# Designing a minibinder against a Pseudomonas transcriptional regulator

The target is a transcriptional regulator from Pseudomonas, possibly just one domain of it.

Target sequence: MQTTLKSAAELGELIRRARKAQNIRQDDAAGSIGVSENFLGKVERGSESVQWGKLFQVLDGLGLRLIVDLPDEVEKLPGEPEA

Starting binder: QAEKRKKIVLDEKNEERVLRLVKRSKEFQKNPPKYKKAMKEDTIASKLKLLGALPDFRVILEPAPSQ

A model of the two together, with the target as the first chain:
Amino acid sequence: MQTTLKSAAELGELIRRARKAQNIRQDDAAGSIGVSENFLGKVERGSESVQWGKLFQVLDGLGLRLIVDLPDEVEKLPGEPEA
Amino acid sequence: QAEKRKKIVLDEKNEERVLRLVKRSKEFQKNPPKYKKAMKEDTIASKLKLLGALPDFRVILEPAPSQ
Repeated sequence: MQTTLKSAAELGELIRRARKAQNIRQDDAAGSIGVSENFLGKVERGSESVQWGKLFQVLDGLGLRLIVDLPDEVEKLPGEPEA
Repeated sequence: QAEKRKKIVLDEKNEERVLRLVKRSKEFQKNPPKYKKAMKEDTIASKLKLLGALPDFRVILEPAPSQ
């Protein structure tokens, strides 16, 4: 499943859909992750204040990973401003 | 035609690598103050703002490979 994410709301929605695709209830998932159900709900609703490290904890507990897909040439170009 | 793309797992190990790519991007270098606050914050919103400086990027959520 491929989706370009531009916001915390889009990311939270994808996390919720991925959890549901695994047939895992929100409370069971929260327990597996080690967070409260309320916190997982905040992540799935796209709270902008959720800390980045907590996101990794959620993804790891759900058996998910986040990938950045970009043109290979990005690493070959220095990214310098051109005159 | 084959489009050459690279996938980087966005995790704690690769975060510095991705940040270096952001700092090298033309969008970041055009207006560094735009990203200054996001560089200091450690929230989902701040990291997605930084990723937005990368050209033609996509963020993909997928199952982690099993060991």

None of these binders has been made or tested, so every structure and binding effect here is a prediction.

## Round 1: R5Q+R24M+V59L+P65A

R5Q+R24M+V59L+P65A leaves predicted affinity about where it is. Binder Q5 replaces a salt bridge to target D69 with a hydrogen bond, A65 loses proline's contact with target R65, and M24 makes no lasting contact. Binder L59 trades packing on target L5 for a backbone hydrogen bond to it, and reaches L66 and V68. Gains and losses may cancel. The starting binder remains the parent sequence, on which the next mutations are made.

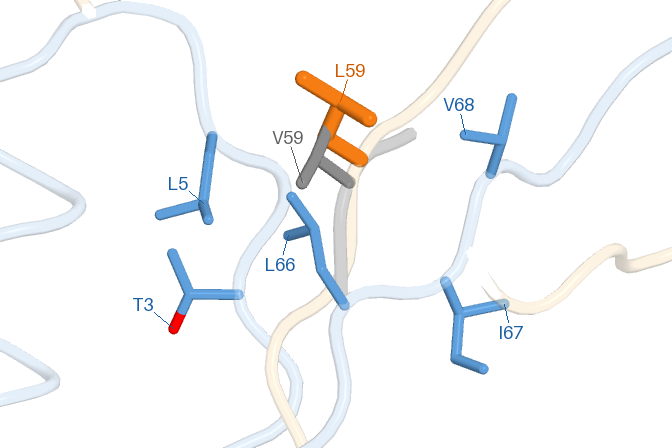
Binder V59L beside target L5, L66 and V68, with the old side chain gray, the new one orange and target residues blue. The close-ups each come from a single predicted structure, whose polar contacts are dashed; the text goes by what most predictions agree on, which may be fewer bonds.

## Round 2: L10R+E12K+R17N+E62I

L10R+E12K+R17N+E62I is expected to hurt badly and is discarded. The binder can no longer be placed reliably on the target. In the parent, loop residue L10 rests on target W52, L66 and V68, a hydrophobic patch ill suited to arginine. Binder E12 touches target F56, while binder R17 and E62 form salt bridges with target E75 and R65. Any of these could matter.

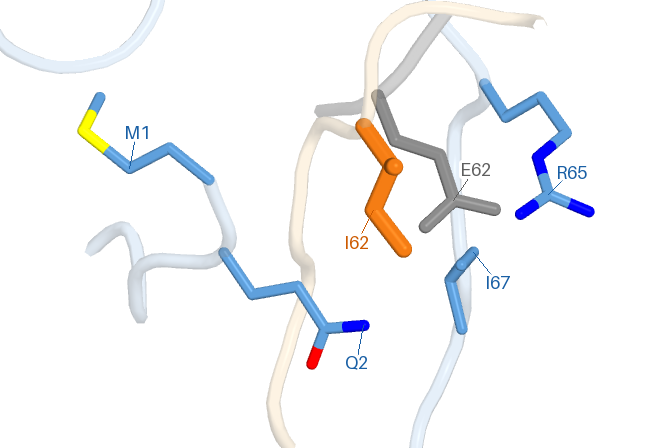
Binder E62I near target Q2, R65 and I67.

## Round 3: I8W+L10K+D56S+A64V

With I8W+L10K+D56S+A64V, predicted affinity falls, so the parent stays. Binder K10 leaves the hydrophobic patch and touches only target F56. Binder W8 lies against target W52 and V68 but loses its backbone hydrogen bond to V68, and binder K4 and R5 lose hydrogen bonds too, suggesting a loosened first strand. Binder S56 only grazes target P71, while V64 keeps alanine's contacts.

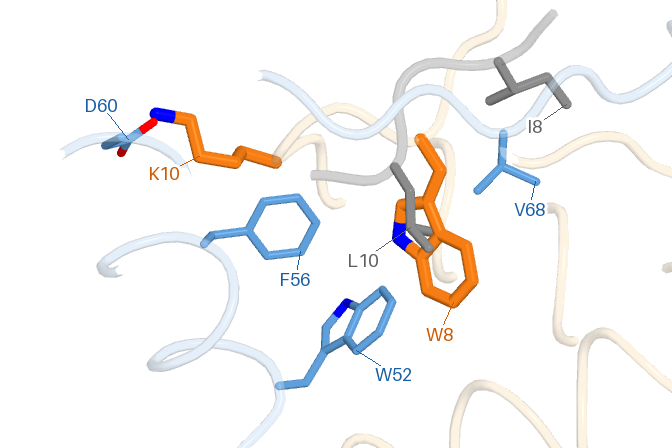
Binder L10K and I8W near target W52, F56 and V68, with the old binder laid onto the new pose.

## Round 4: L48F

L48F is expected to help and becomes the parent sequence. Leucine at this helical position touches only target S7, whereas phenylalanine reaches target L5, K6, S7 and L11. The larger ring probably covers more of this partly hydrophobic surface. Binder V59 also gains a backbone hydrogen bond to target L5.

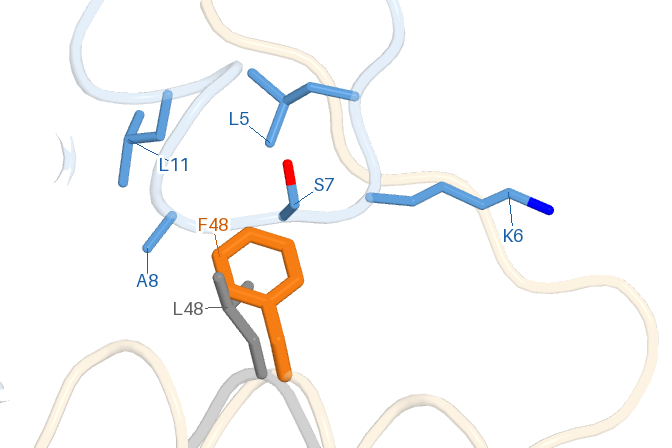
Binder L48F beside target L5, K6, S7 and L11.

## Round 5: D42G+R58K

D42G+R58K makes little predicted difference and is not kept. Binder positions 42 and 58 form backbone hydrogen bonds with target W52 and D69, respectively, and both bonds survive, as they need no particular side chain. Binder K58 also touches target T4, just as arginine does.

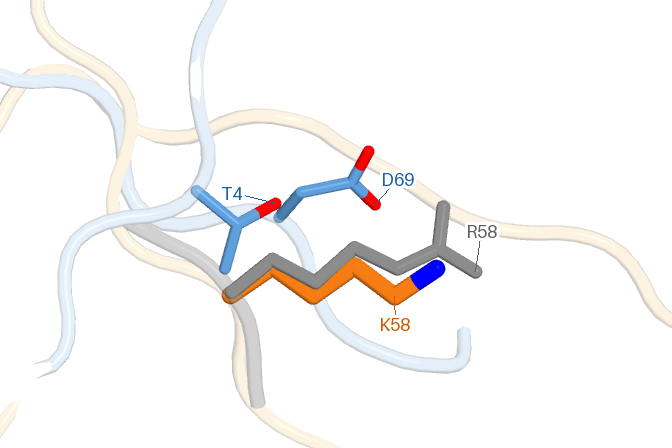
Binder R58K near target T4 and D69.

## Round 6: E12M

Predicted affinity holds steady with E12M, and the parent is unchanged. Methionine in the binder's first helix leans on target F56, as glutamate does. A greasier side chain might seem a better partner for the ring, but it finds no additional contact.

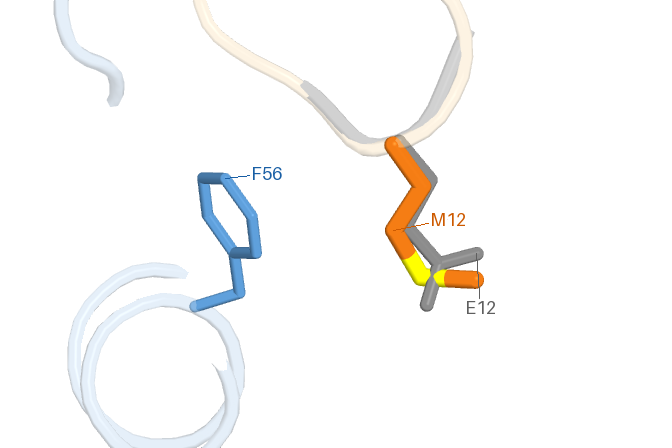
Binder E12M beside target F56.

## Round 7: E15R+F57W+L61D+P63F

E15R+F57W+L61D+P63F lowers predicted affinity and is dropped. L61, on the binder's second strand, normally sits among target L11, L14, I15, L64 and L66. Aspartate keeps only L14 of these and hydrogen bonds to target T3 instead. Binder R15 loses glutamate's hydrogen bond to target W52, while W57 adds one to target K6 and F63 touches target L64. Lost hydrophobic packing at 61 is a plausible cause, though it is not isolated.

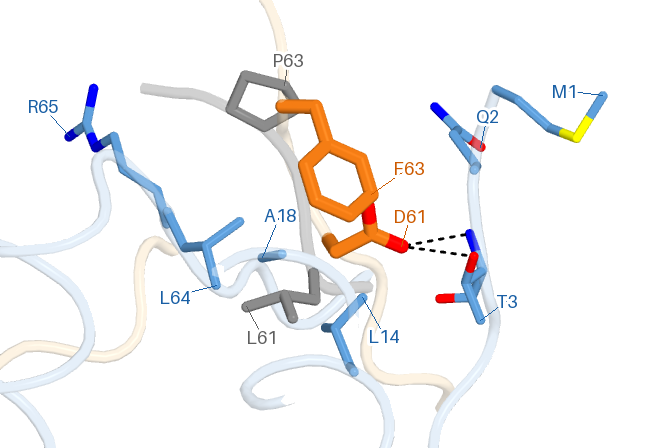
Binder L61D and P63F near target T3, L14 and L64.

## Round 8: D11N+E15K+D56E+A64K

Predicted affinity rises with D11N+E15K+D56E+A64K, and all four mutations enter the parent sequence. Binder loop residue K64 keeps its backbone hydrogen bond to target G63 and adds a salt bridge to target D60. Binder K15 gives up a hydrogen bond to target W52 but lies against both W52 and F56, where lysine's long chain suits aromatic rings. Binder N11 still skims target F56, and E56 still touches target P71. The lysines show the clearest changes, but neither is tried alone.

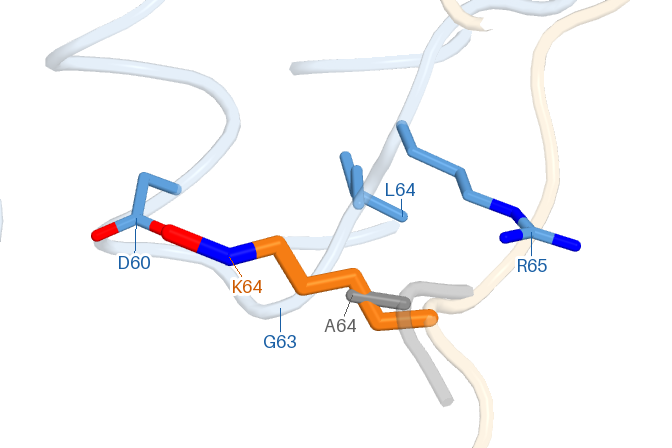
Binder A64K beside target D60, G63, L64 and R65.

## Round 9: N11R

N11R brings a steep fall in predicted affinity and is set aside. No dependable bound arrangement emerges. Binder N11 makes only glancing contact with target F56, so the contacts do not explain this. Arginine may disturb the loop that holds binder L10, which accommodates the shorter aspartate and asparagine.

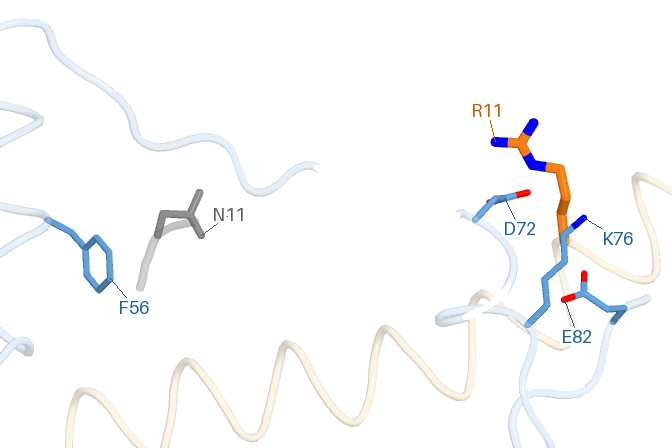
Binder N11R and target F56, with the variant laid onto the earlier design's pose.

## Round 10: R58K

R58K alone is predicted to be neutral, so the parent keeps arginine. Both side chains touch target T4, and the binder's backbone bond to target D69 persists. This agrees with round 5.

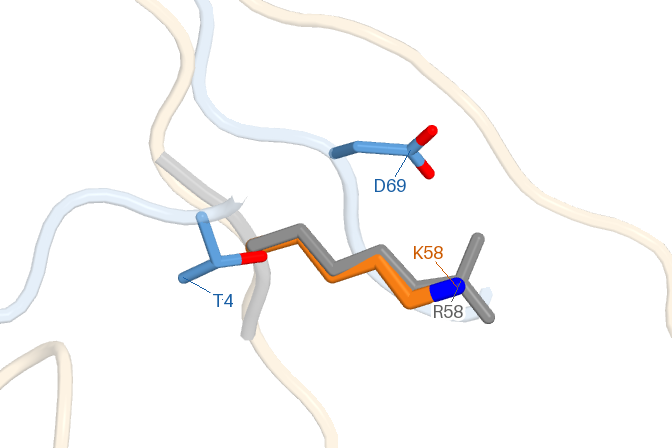
Binder R58K with target T4 and D69.

## Round 11: V18F+P65E

V18F+P65E is expected to hurt considerably and is not carried forward. In the binder's first helix, V18 brushes target V68, but the larger F18 finds no stable contact. Binder E65 loses proline's contact with target R65 and forms no salt bridge. Binder K15 and L19 also come away from target F56 and W52, respectively. Since round 1 tolerates losing the proline contact, the ring may be displacing the helix, although neither mutation is isolated.

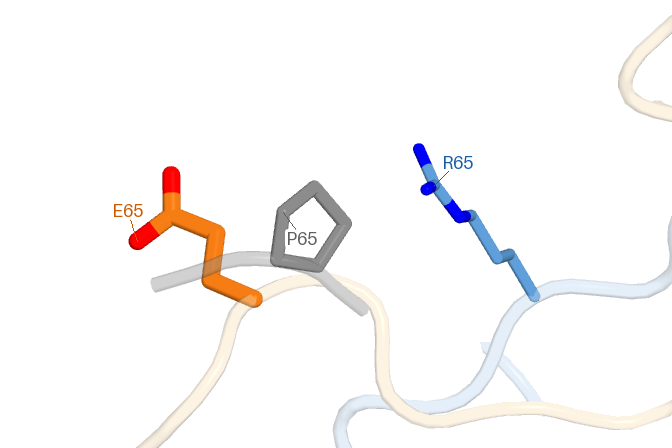
Binder P65E near target R65.

## Round 12: R24K+F48L

R24K+F48L raises predicted affinity and gives a new parent sequence. Binder K24 keeps a hydrogen bond to the backbone of target E75 and now lies against E75 rather than L77. Binder L48 retains target S7 and L11 but gives up L5 and L66. Elsewhere, binder V18 settles on target V68 and binder V59 gains a hydrogen bond to target T4. The contacts do not clearly explain the gain. Phenylalanine is favored in round 4, so either the best residue at 48 depends on its surroundings or R24K outweighs the reversal.

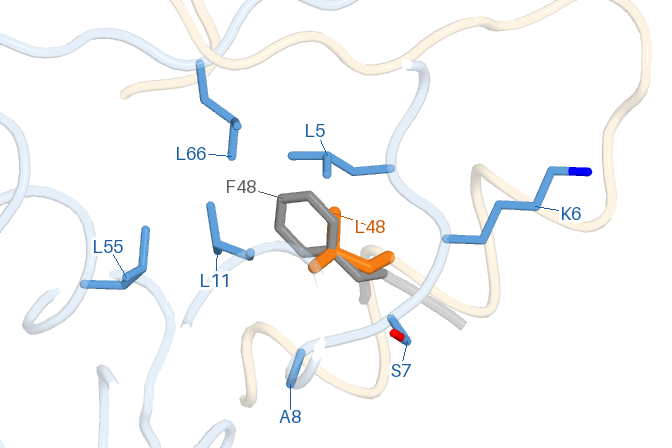
Binder F48L beside target L5, S7, L11 and L66.

## Round 13: D42G+G52N

D42G+G52N has no appreciable predicted effect, and the parent stands. Binder G42 again preserves the backbone bond to target W52. Binder N52 adds a hydrogen bond to the backbone of target L5 and touches target K6, perhaps offset by binder V59 losing its bond to target T4.

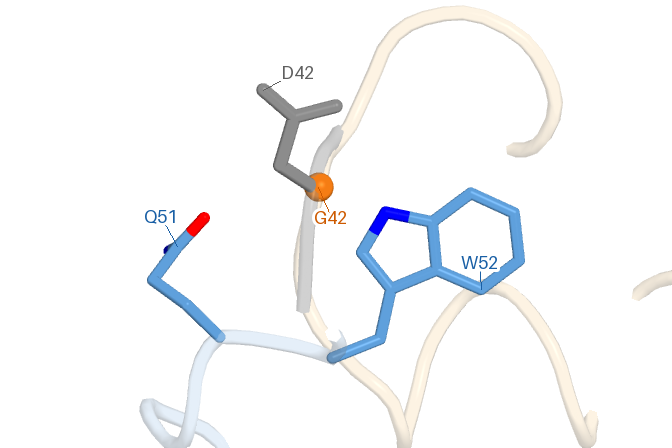
Binder D42G near target Q51 and W52.

## Round 14: L10G

Predicted affinity drops sharply with L10G, which is discarded. Glycine keeps the backbone bond to target L66 but loses all of leucine's packing on target W52, F56, L66 and V68. Neighboring binder V9 also loses target R65 and I67. This single mutation suggests that the leucine side chain is an anchor, consistent with rounds 2 and 3.

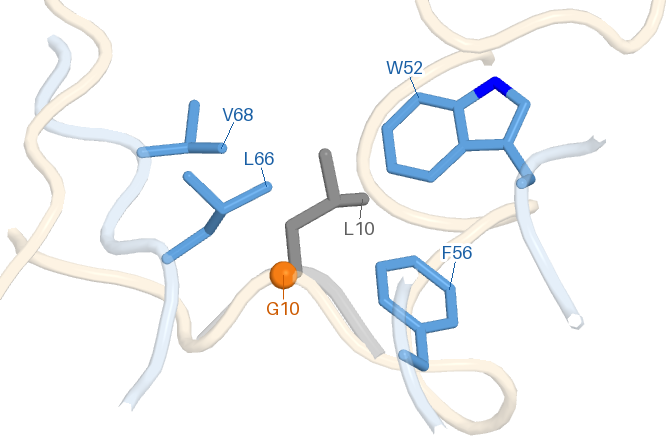
Binder L10G beside target W52, F56, L66 and V68.

## Round 15: I8D

I8D is expected to hurt severely, so the parent keeps isoleucine. This first-strand position retains its backbone bond to target V68 but stops touching target L70. The binder also loses the R17 salt bridge to target E75 and V18's contact with target V68. Placing a charge beside hydrophobic residues probably costs more than the lost contact alone, and aspartate is also a poor strand former.

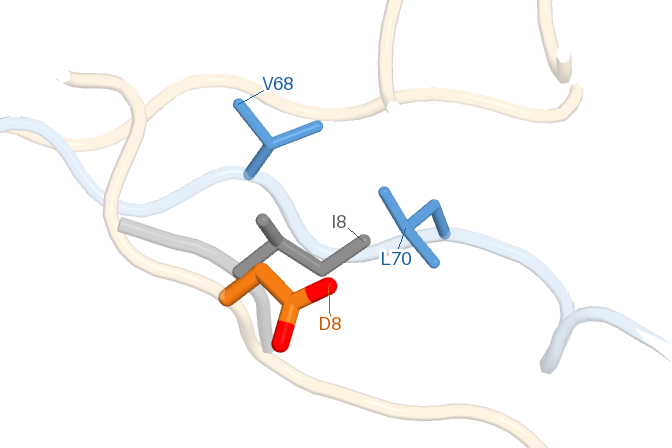
Binder I8D beside target V68 and L70.

## Round 16: K47L

K47L causes a large fall in predicted affinity and is not kept. Leucine at this helical position still touches target W52, but binder L19 and I44 both lose that ring. Lysine's flexible chain and positive charge may suit the tryptophan better, while branched leucine may unsettle the packing around it.

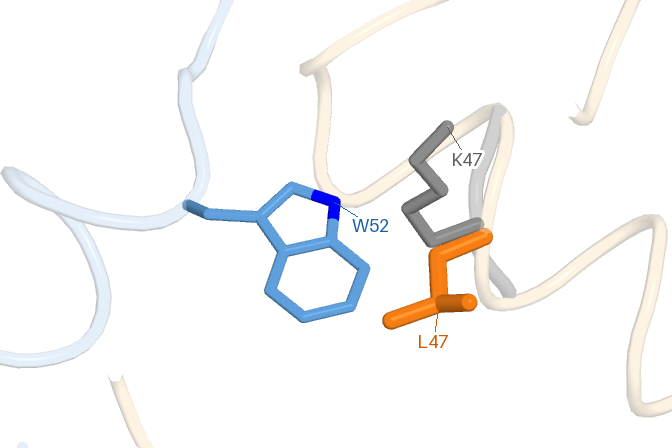
Binder K47L beside target W52.

## Round 17: K6L

With K6L, predicted affinity stays about level, and the parent is retained. Binder L6 loses the salt bridge to target E75 but packs against it, keeping the backbone bond and contact with target L70. That salt bridge appears replaceable. So does binder I8's contact with target L70, which also disappears here.

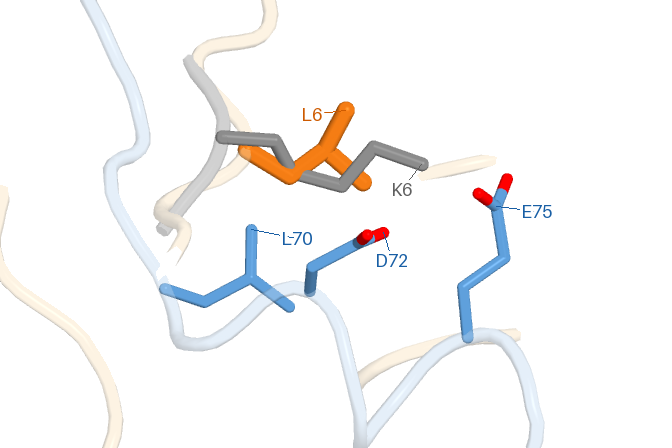
Binder K6L near target L70, D72 and E75.

## Round 18: L10A+R17F+E56L+R58L

L10A+R17F+E56L+R58L is expected to hurt greatly and is dropped. The binder has no reliable placement on the target. Alanine at 10 is probably too short to fill leucine's patch, and binder F17 cannot form a salt bridge with target E75. The mutations at 56 and 58 remove charges beside target P71 and D69. L10G makes position 10 a likely contributor, but the others may share the cost.

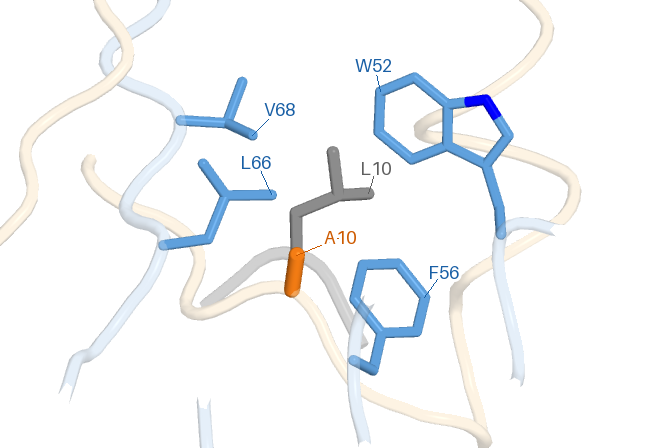
Binder L10A beside target W52, F56, L66 and V68.

## The final design

The best design comes from round 12 and is predicted to bind far better than the starting binder, with a confidently modelled interface. It carries D11N+E15K+R24K+D56E+A64K, and position 48 is back to leucine.

Final binder: QAEKRKKIVLNEKNKERVLRLVKKSKEFQKNPPKYKKAMKEDTIASKLKLLGALPEFRVILEPKPSQ

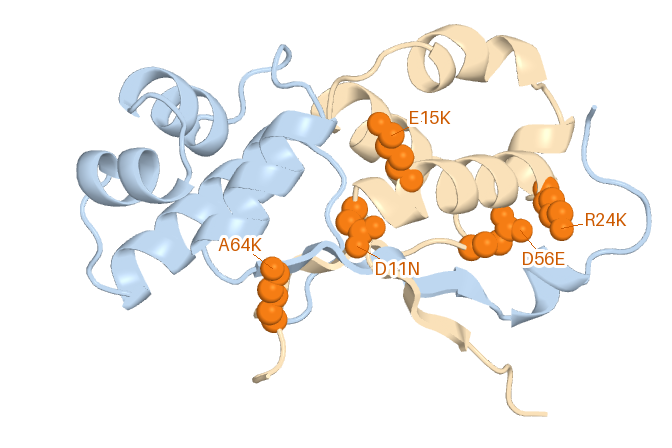
The final complex, with the target pale blue, the binder pale orange and the side chains that differ from the start as orange spheres.

## What this target wants from a binder

The predictions favor two binder strands that form backbone hydrogen bonds along the target's L64–P71 strand, supported by hydrophobic side chains. The clearest needs are binder L10 against target W52, F56, L66 and V68, a hydrophobic residue such as isoleucine at binder position 8, and lysine rather than leucine at 47, beside target W52. Binder L61 in the target's leucine cluster also looks important, on less direct evidence. Leucine and phenylalanine both appear workable at 48.

Around this core, the favored design has binder K15 on target W52 and F56, K24 at target E75 and K64 paired with target D60, although each arrives with other mutations. Binder positions 6, 12, 42 and 58 tolerate some variation.

The predictions argue against small or charged residues at binder position 10, aspartate at 8 and arginine at 11, and more tentatively against aspartate at 61 and a bulky ring at 18.